Fitting a minibinder to a DUF4402 domain

An exposed stretch of protein backbone needs hydrogen-bond partners, while the greasy side chains beside it need cover from water. A binder must supply both at this site on a DUF4402 domain-containing protein from Gemmatimonadota. All structures and binding outcomes here are computational estimates, and none has been measured.

Target sequence: MKKKTLLLVMCVGLTGRAAAQAASSVSADAVVVTVGMTISTLRDLNFGTVIKGVPTTILPTAANAGEWQVSGSANAFIVIGFTLPTQLTNIQALPGSTMPIAFSGISAIWRRSTNNPVGGTVFDPAVGAVGRLGPPSNFNMYIWIGGTVTPALAAKPGIYQGNVVVSLIYQ

Starting binder, 63 residues: MPERLEFMGVEYEVLSVEREDDPARDTATLTIHLRRPGGPPTVLLIFPTKANVRLFPADDPEQ

Predicted complex (target, then binder):
């Protein structure tokens, strides 16, 4: 159930402000910017079309791996954790069918600054990792995730979905 | 009386919780301001993303 859209103001500092309402004069304001942390999904984890009875694996280096971009305090270390589903649910079937999903010790990658998982640091998403934001000139960190789905021989057709929840905290 | 949260084996005091809905994904992001005992404020983000599969059997419900 959706309740409301809430604004994003907490990561932005406030301000001393010049008498800018006079069109003729502006004094320099000292803006205190509180550096928070933000994240966006660049890509959902998409297994594409699978065949019943045939396991399908997406590596975190694959073009269809899930991907996040993380921004915040340059050079900061970030603890990366996940809450991982064990099954996906058919969103079209009643009663709903499920499809197992699993993650291995090589299913996740993080990389500082560079939006390319090849060359990043591989980790087990069930364990998590300590990643790092990039330097001031390119301060993002990227996270990729793959996994394996195992559709049963009797799996009902349709779209199956679940949530991969990433949790991030400065170390 | 302040709420507490454990994350990856570490207990934090919860300072505030903010929620941002993402209607396009039918999800929400939480931003939780925390403090370790005796430590400075920090922030925890909790951010869901979808995993998706399409199974086409034999057949495709789209058609």
């Amino acid at each position: 159930m959706k309740k409301k859209t809430l604004l994003l103001v907490m990561c932005v500092g406030l301000t001393g402000r010049a008498a800018a309402q006079a069109a003729s004069s502006v004094s320099a304001d000292a803006v205190v910017v509180t550096v928070g942390m933000t994240i966006s999904t660049l890509r959902d984890l998409n297994f594409g079309t699978v065949i019943k009875g045939v396991p399908t694996t997406i590596l975190p280096t694959a073009a269809n791996a899930g991907e996040w971009q993380v921004s915040g305090s340059a050079n900061a270390f970030i603890v990366i954790g996940f809450t991982l589903p064990t099954q996906l649910t058919n969103i079209q079937a009643l009663p709903g069918s499920t499809m197992p999903i699993a993650f291995s010790g090589i299913s996740a990658i993080w990389r500082r600054s560079t939006n390319n998982p090849v060359g990043g640091t591989v980790f087990d998403p069930a364990v998590g990792a300590v990643g790092r934001l990039g330097p001031p000139s390119n301060f993002n960190m990227y996270i990729w995730i793959g996994g394996t789905v195992t559709p049963a021989l009797a799996a009902k057709p349709g779209i199956y979905q679940g949530n991969v929840v990433v949790s991030l905290i400065y170390q | 009386m302040p709420e507490r949260l454990e994350f990856m084996g570490v207990e934090y005091e919860v300072l505030s919780v903010e929620r941002e809905d993402d209607p396009a994904r039918d999800t929400a992001t939480l931003t939780i301001h925390l403090r370790r005992p005796g430590g400075p404020p920090t922030v925890l983000l909790i951010f869901p993303t979808k995993a998706n599969v399409r199974l086409f059997p034999a057949d495709d419900p789209e058609q």

The binder's fourth strand pairs with the target's backbone from Gly158 to Leu168 and, along its other edge, from Leu45 to Val50. Every swap is in the binder, and each mutant is built from and compared with the running best, initially the starting design.

1. Binder Pro23 sits in a loop and makes no lasting contact with the target. What does Pro23 to Tyr do? Prediction: The swap is predicted to be neutral and is not kept. Tyrosine finds no steady partner either, so its ring probably adds nothing to the interface.

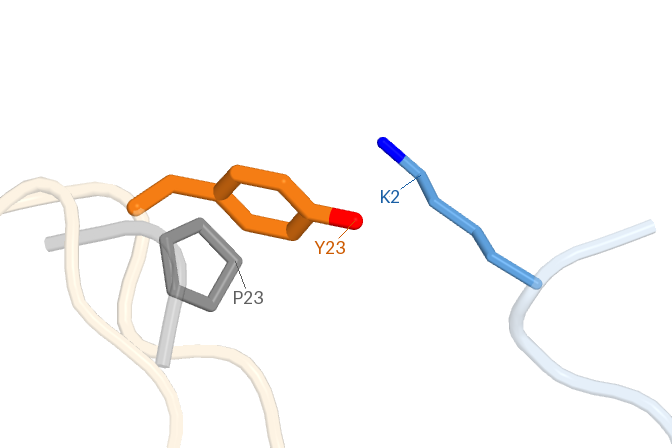
Pro23 to Tyr near target Lys2, with the old side chain in gray, the new one in orange and the target in blue, as in all close-ups. Throughout, dashed lines are the polar contacts of just the one model drawn; a bond that most other predictions lack is treated as absent in the text.

2. Binder Leu55, in the fourth strand, rests against target Val50, Ile51, Lys52, Met99, Ala155, Pro157 and Tyr160, and pairs with the backbone of Gly158. How does Leu55 to Tyr fare? Prediction: Predicted binding is weaker, so leucine stays. The mutant cannot be placed reliably on the target, leaving its contacts unknown. A long ring with a polar tip may not fit this largely nonpolar pocket.

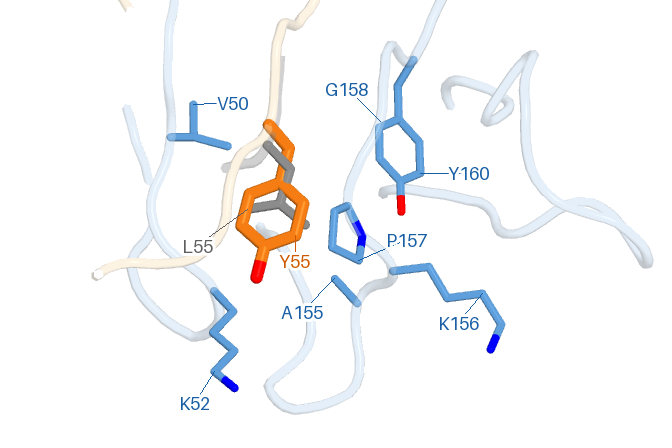
Leu55 to Tyr, with target Val50, Lys52, Ala155, Pro157 and Tyr160.

3. In the same strand, binder Phe47 covers target Ile39, Ser40, Thr41, Trp68 and Val166. What follows from Phe47 to Val? Prediction: This is expected to help, and the mutant becomes the running best. Valine touches only Ile39 and Val166, keeping the backbone bond to the latter, while binder Lys50 gains a backbone hydrogen bond to target Asp44. A compact, beta-branched residue suits a strand and may let the chains settle together.

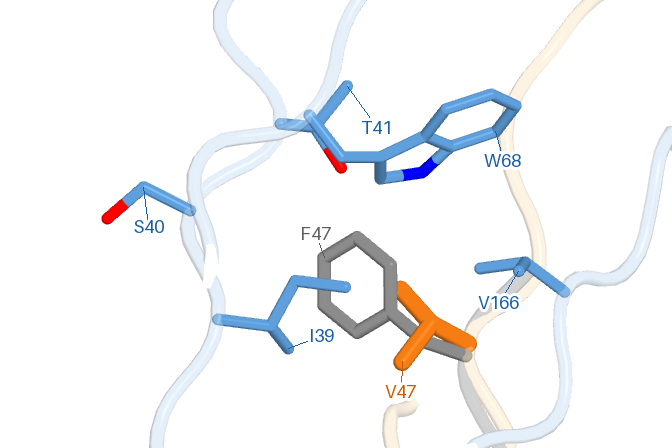
Phe47 to Val, with target Ile39, Ser40, Thr41, Trp68 and Val166.

4. Binder Thr49, further along, hydrogen-bonds to target Thr41 and Trp68 and touches Asp44. What is the effect of Thr49 to Met? Prediction: The swap is predicted to strengthen binding and is carried forward. Methionine gives up those side-chain bonds but extends its reach to target Leu45, Gly66 and Glu67, still pairing with the backbone of Val164. Filling this space with a flexible nonpolar chain probably outweighs the loss. Binder Arg36 and Thr42 also gain hydrogen bonds to the backbone at the target's C-terminus.

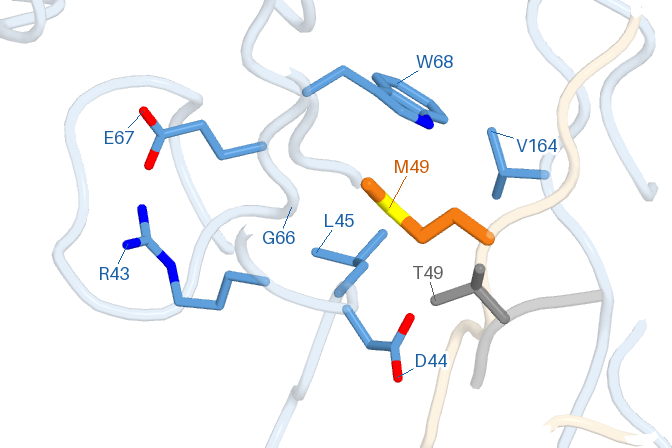
Thr49 to Met, with target Asp44, Leu45, Gly66, Glu67, Trp68 and Val164.

5. Next door, binder Lys50 touches target Asp44, hydrogen-bonds to Asn163 and pairs with the backbone of Leu45. Does Lys50 to Arg matter? Prediction: Predicted binding is essentially unchanged, and lysine remains. Arginine preserves the charge and backbone bonds while trading Asn163 for target Gln161, apparently an even exchange.

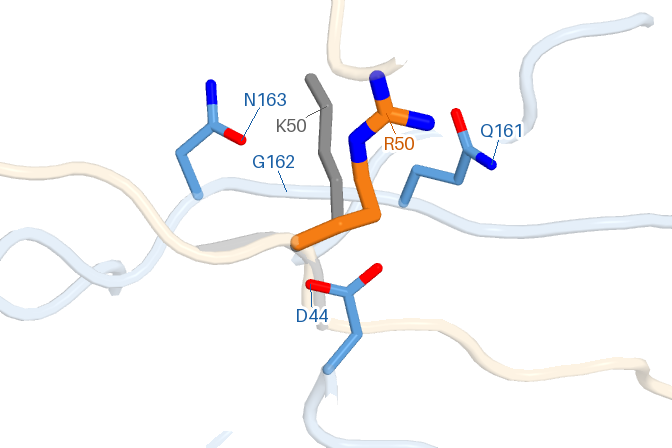
Lys50 to Arg, with target Asp44, Gln161 and Asn163.

6. Binder Glu18, in the second strand, has no steady target partner, while Asn52, in the fourth, hydrogen-bonds to target Asn46 and Gln161. What about Glu18 to Ser with Asn52 to Ser? Prediction: The pair is predicted to be neutral and is set aside. Ser18 stays unengaged. Ser52 loses the side-chain bonds but still pairs with the backbone of target Leu45 and Phe47, which may be what matters here.

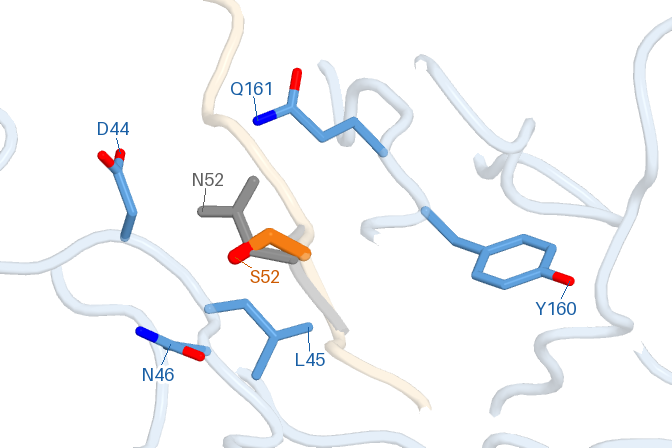
Asn52 to Ser, with target Leu45, Asn46 and Gln161.

7. Binder Val14 and Leu15 lie in the second strand, neither in regular contact with the target. What comes of Val14 to Ala with Leu15 to Glu? Prediction: Together they are expected to hurt, so both are dropped. Ala14 only grazes target Leu6, Glu15 has no steady partner, and binder Thr42 loses its bond to target Tyr170. These contacts explain little; the binder's own sheet may be less stable.

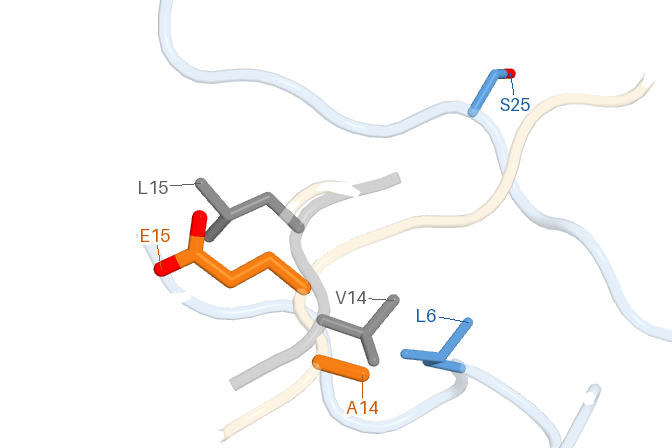
Val14 to Ala and Leu15 to Glu, with target Leu6 and Ser25.

8. Binder Glu62, in the tail, holds no steady contact with the target. How does Glu62 to His compare? Prediction: No real change in binding is expected, and the running best stands. Histidine is equally unattached, suggesting that this charge matters little.

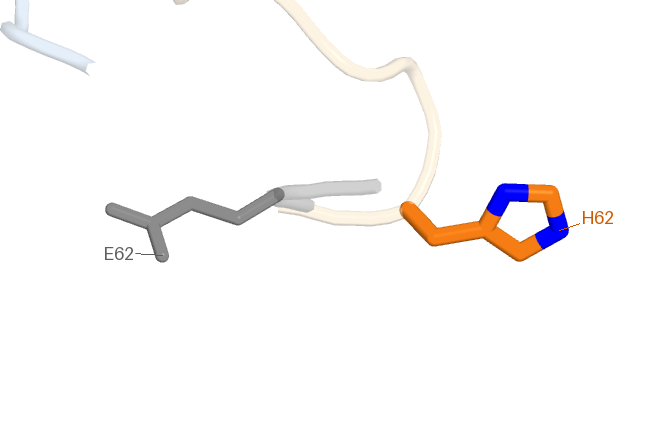
Glu62 to His, with the old binder laid onto the new pose and no target residue close enough to draw.

9. Binder Met49 fills the space by target Leu45, Gly66 and Trp68, and Lys50 engages target Asp44, Leu45 and Asn163. What happens with Met49 to Asn and Lys50 to Ile? Prediction: Predicted binding is far weaker, and the mutant is discarded. Asn49 hydrogen-bonds to the backbone of target Arg43 and Leu45 but covers much less surface. Ile50 touches target Gln161 and loses the bonds to Leu45 and Asn163. Poorer filling and disrupted strand pairing could both contribute, and the two swaps cannot be separated.

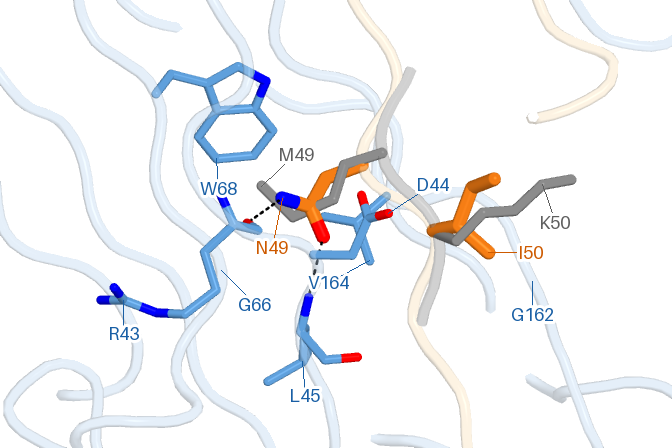
Met49 to Asn and Lys50 to Ile, with target Arg43, Asp44, Leu45, Gly66 and Trp68.

10. Binder Phe56, just past the fourth strand, leans on target Thr49 and bonds to the backbone of Val50. What does Phe56 to Tyr bring? Prediction: It is expected neither to help nor to hurt, and is not adopted. Tyrosine makes the same contacts, its hydroxyl presumably left to water.

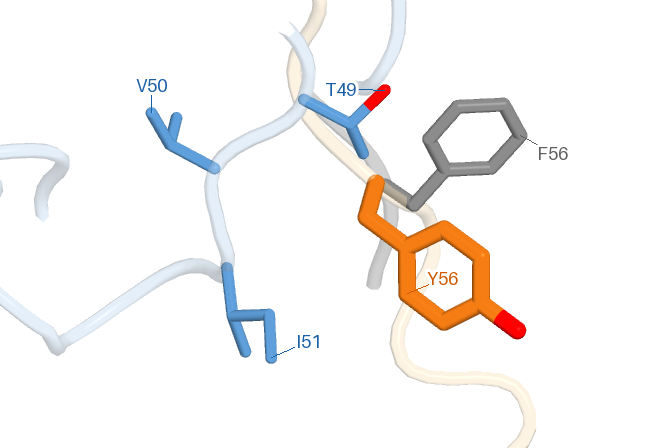
Phe56 to Tyr, with target Thr49, Val50 and Ile51.

11. Binder Glu11, in the second strand, lacks a steady target partner, whereas loop residue Arg25 touches target Thr41 and forms a salt bridge with Asp44. How do Glu11 to Asp and Arg25 to Glu fare together? Prediction: Predicted binding stays about level, and neither is kept. Neither new residue holds on to the target. The lost salt bridge seems to be worth little, perhaps because water competes for both charges.

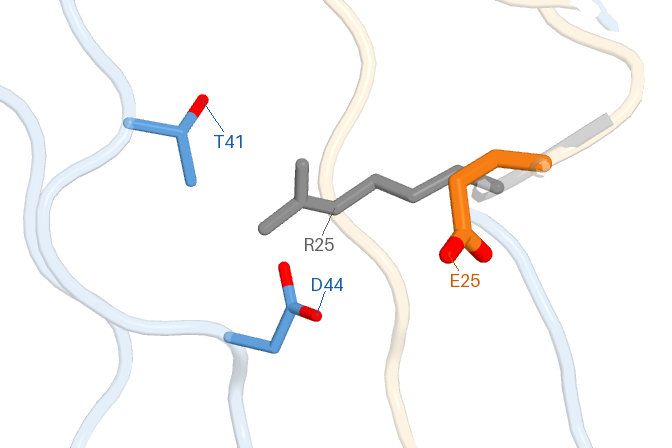
Arg25 to Glu, with target Thr41 and Asp44.

12. Binder Ala51, in the fourth strand, touches target Leu45 and pairs with the backbone of Gly162, while Glu62 is free in the tail. What results from Ala51 to Tyr with Glu62 to Asn? Prediction: The pair is predicted to weaken binding greatly and is rejected. Tyr51 reaches target Phe47, Leu88, Ile101, Asn163 and Val164, but binder Met49 loses target Thr41 and binder Lys50 loses target Asp44. Asn62 remains free. The ring may wedge the interface out of shape, making it the likelier cause, although it is not tested alone.

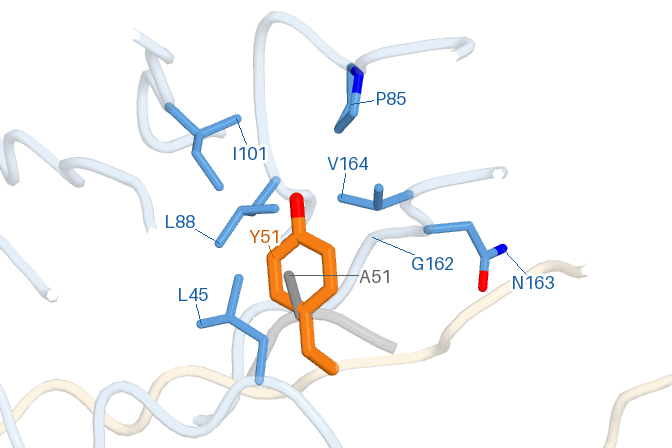
Ala51 to Tyr, with target Leu45, Leu88, Ile101, Gly162 and Val164.

13. Binder Leu34, in the third strand, only brushes target Ile169. What does Leu34 to Tyr change? Prediction: This swap is predicted to be strongly deleterious, so leucine is retained. No dependable model of the complex emerges. So slight an original contact cannot explain this, though the larger ring might disturb the binder's own fold.

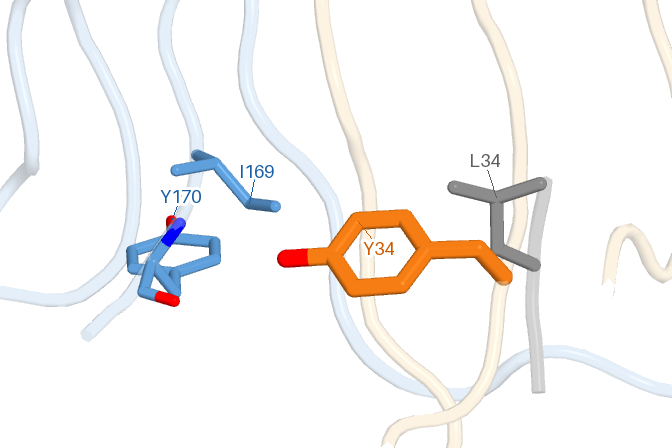
Leu34 to Tyr, with target Ile169 and Tyr170.

14. Early in the fourth strand, binder Val43 lies against target Val35, Met37 and Tyr170. Does Val43 to Ile make a difference? Prediction: The predicted effect is neutral, and the running best is unchanged. Isoleucine keeps Met37 and Tyr170 but loses Val35, so extra nonpolar bulk seems to offer nothing here.

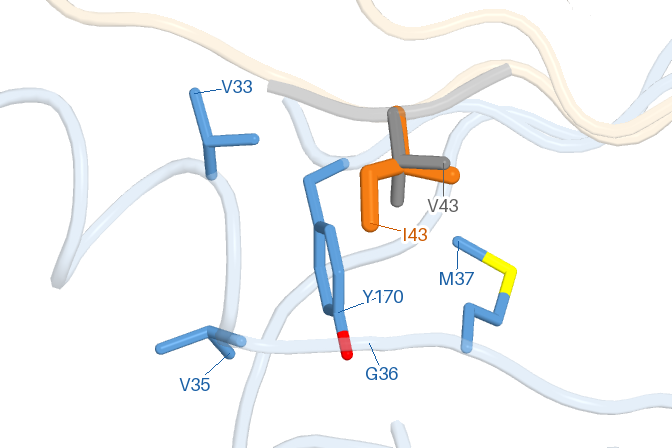
Val43 to Ile, with target Val35, Met37 and Tyr170.

15. Binder Val43 has those same neighbors, and binder Leu45 covers target Met37, Thr38 and Ile39 while pairing with the backbone of Leu168. What follows from Val43 to Glu with Leu45 to Lys? Prediction: Predicted binding is stronger, and both swaps enter the running best. Each new residue hydrogen-bonds to the backbone of target Met37, and Lys45 still lies on Met37 and Ile39 and pairs with Leu168. Binder Phe7 gains target Val79 and Gly81, though binder Arg36 loses its bonds to the target's C-terminus. Satisfying exposed backbone may explain the gain, but neither swap can be credited individually.

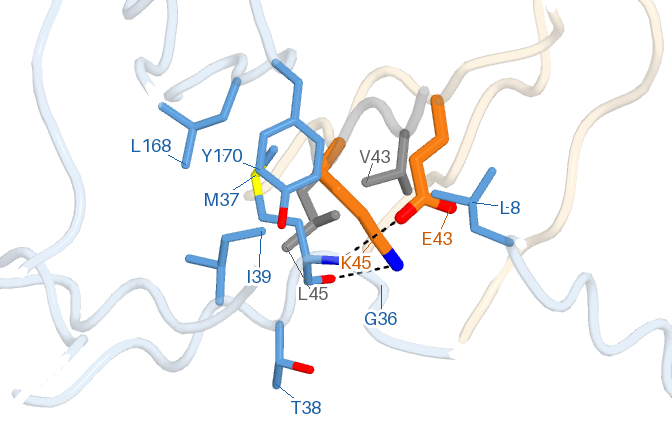
Val43 to Glu and Leu45 to Lys, with target Met37, Thr38, Ile39, Leu168 and Tyr170.

16. Binder Asp59, in the tail, makes glancing contact with target Lys52. What about Asp59 to Glu? Prediction: Binding is predicted to stay much the same, and aspartate stays. Glutamate forms no lasting contact, probably because the tail is mobile.

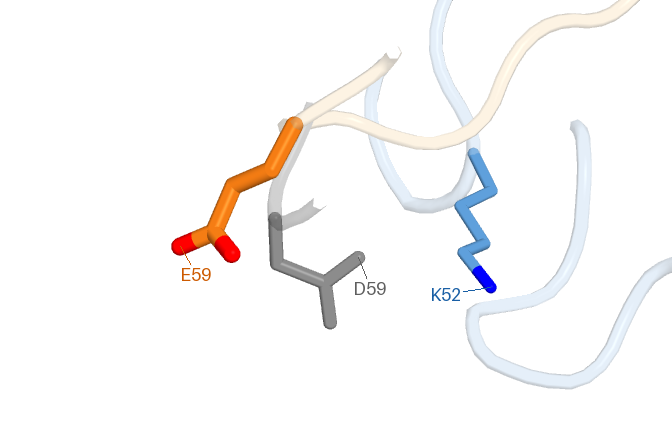
Asp59 to Glu, with target Lys52.

17. Binder Arg54, in the fourth strand, rests on target Ile159 and pairs with the backbone of Gly48 and Val50. How does Arg54 to Tyr compare? Prediction: The swap is predicted to be neutral and is left behind. Tyrosine reproduces these contacts, suggesting that the backbone matters more than the charge.

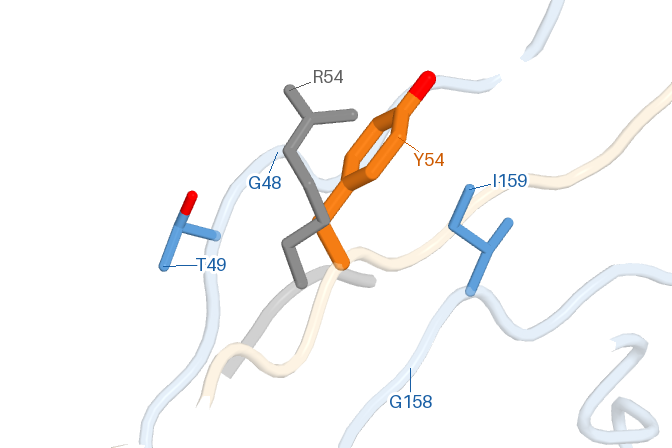
Arg54 to Tyr, with target Gly48, Thr49 and Ile159.

18. Binder Lys50 still engages target Asp44, Leu45 and Asn163. What does Lys50 to Arg do with Glu43 and Lys45 now in the binder? Prediction: Again, predicted binding hardly moves, and lysine is kept. Arginine retains the backbone bonds and touches target Gln161 but loses the bond to Asn163. Either long, positive side chain appears to serve.

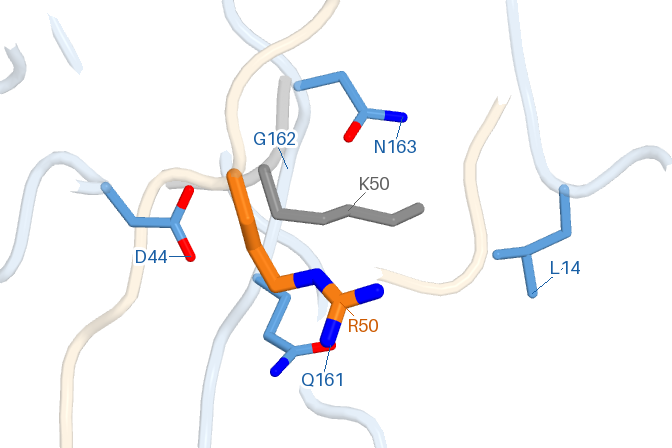
Lys50 to Arg, with target Asp44, Gln161 and Asn163.

The overall best is the mutant from trial 15, carrying Val43 to Glu, Leu45 to Lys, Phe47 to Val and Thr49 to Met. Its predicted binding is far stronger than that of the start, and its interface is modelled with confidence.

Final sequence: MPERLEFMGVEYEVLSVEREDDPARDTATLTIHLRRPGGPPTELKIVPMKANVRLFPADDPEQ

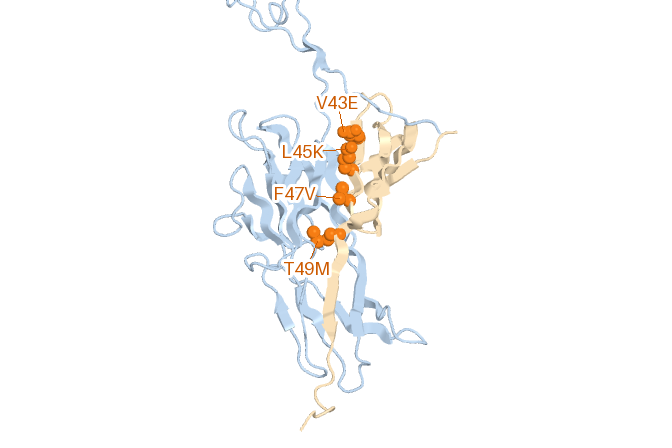
The whole final complex, with the target pale blue, the binder pale orange and side chains that differ from the start as orange spheres.

The predictions favor a binder whose fourth strand pairs with the target's backbone along both edges, with side chains sized to the spaces beneath. They prefer compact valine at binder position 47, over target Ile39, and flexible methionine at 49, beside target Leu45 and Trp68. Alanine at 51 and leucine at 55 are best retained, as is Val53, which is untested but sits among nonpolar target residues. Glu43 and Lys45 are favored as a pair, bonding to the backbone of target Met37. Binder position 50 accepts lysine or arginine, and the side chains at 25, 52, 54 and 56 appear to allow some freedom.

The predictions argue against tyrosine at binder positions 34 and 55, and probably 51, as well as Asn49 with Ile50 and Ala14 with Glu15. Fit and intact backbone pairing seem to count for more here than the sheer amount of target a side chain touches.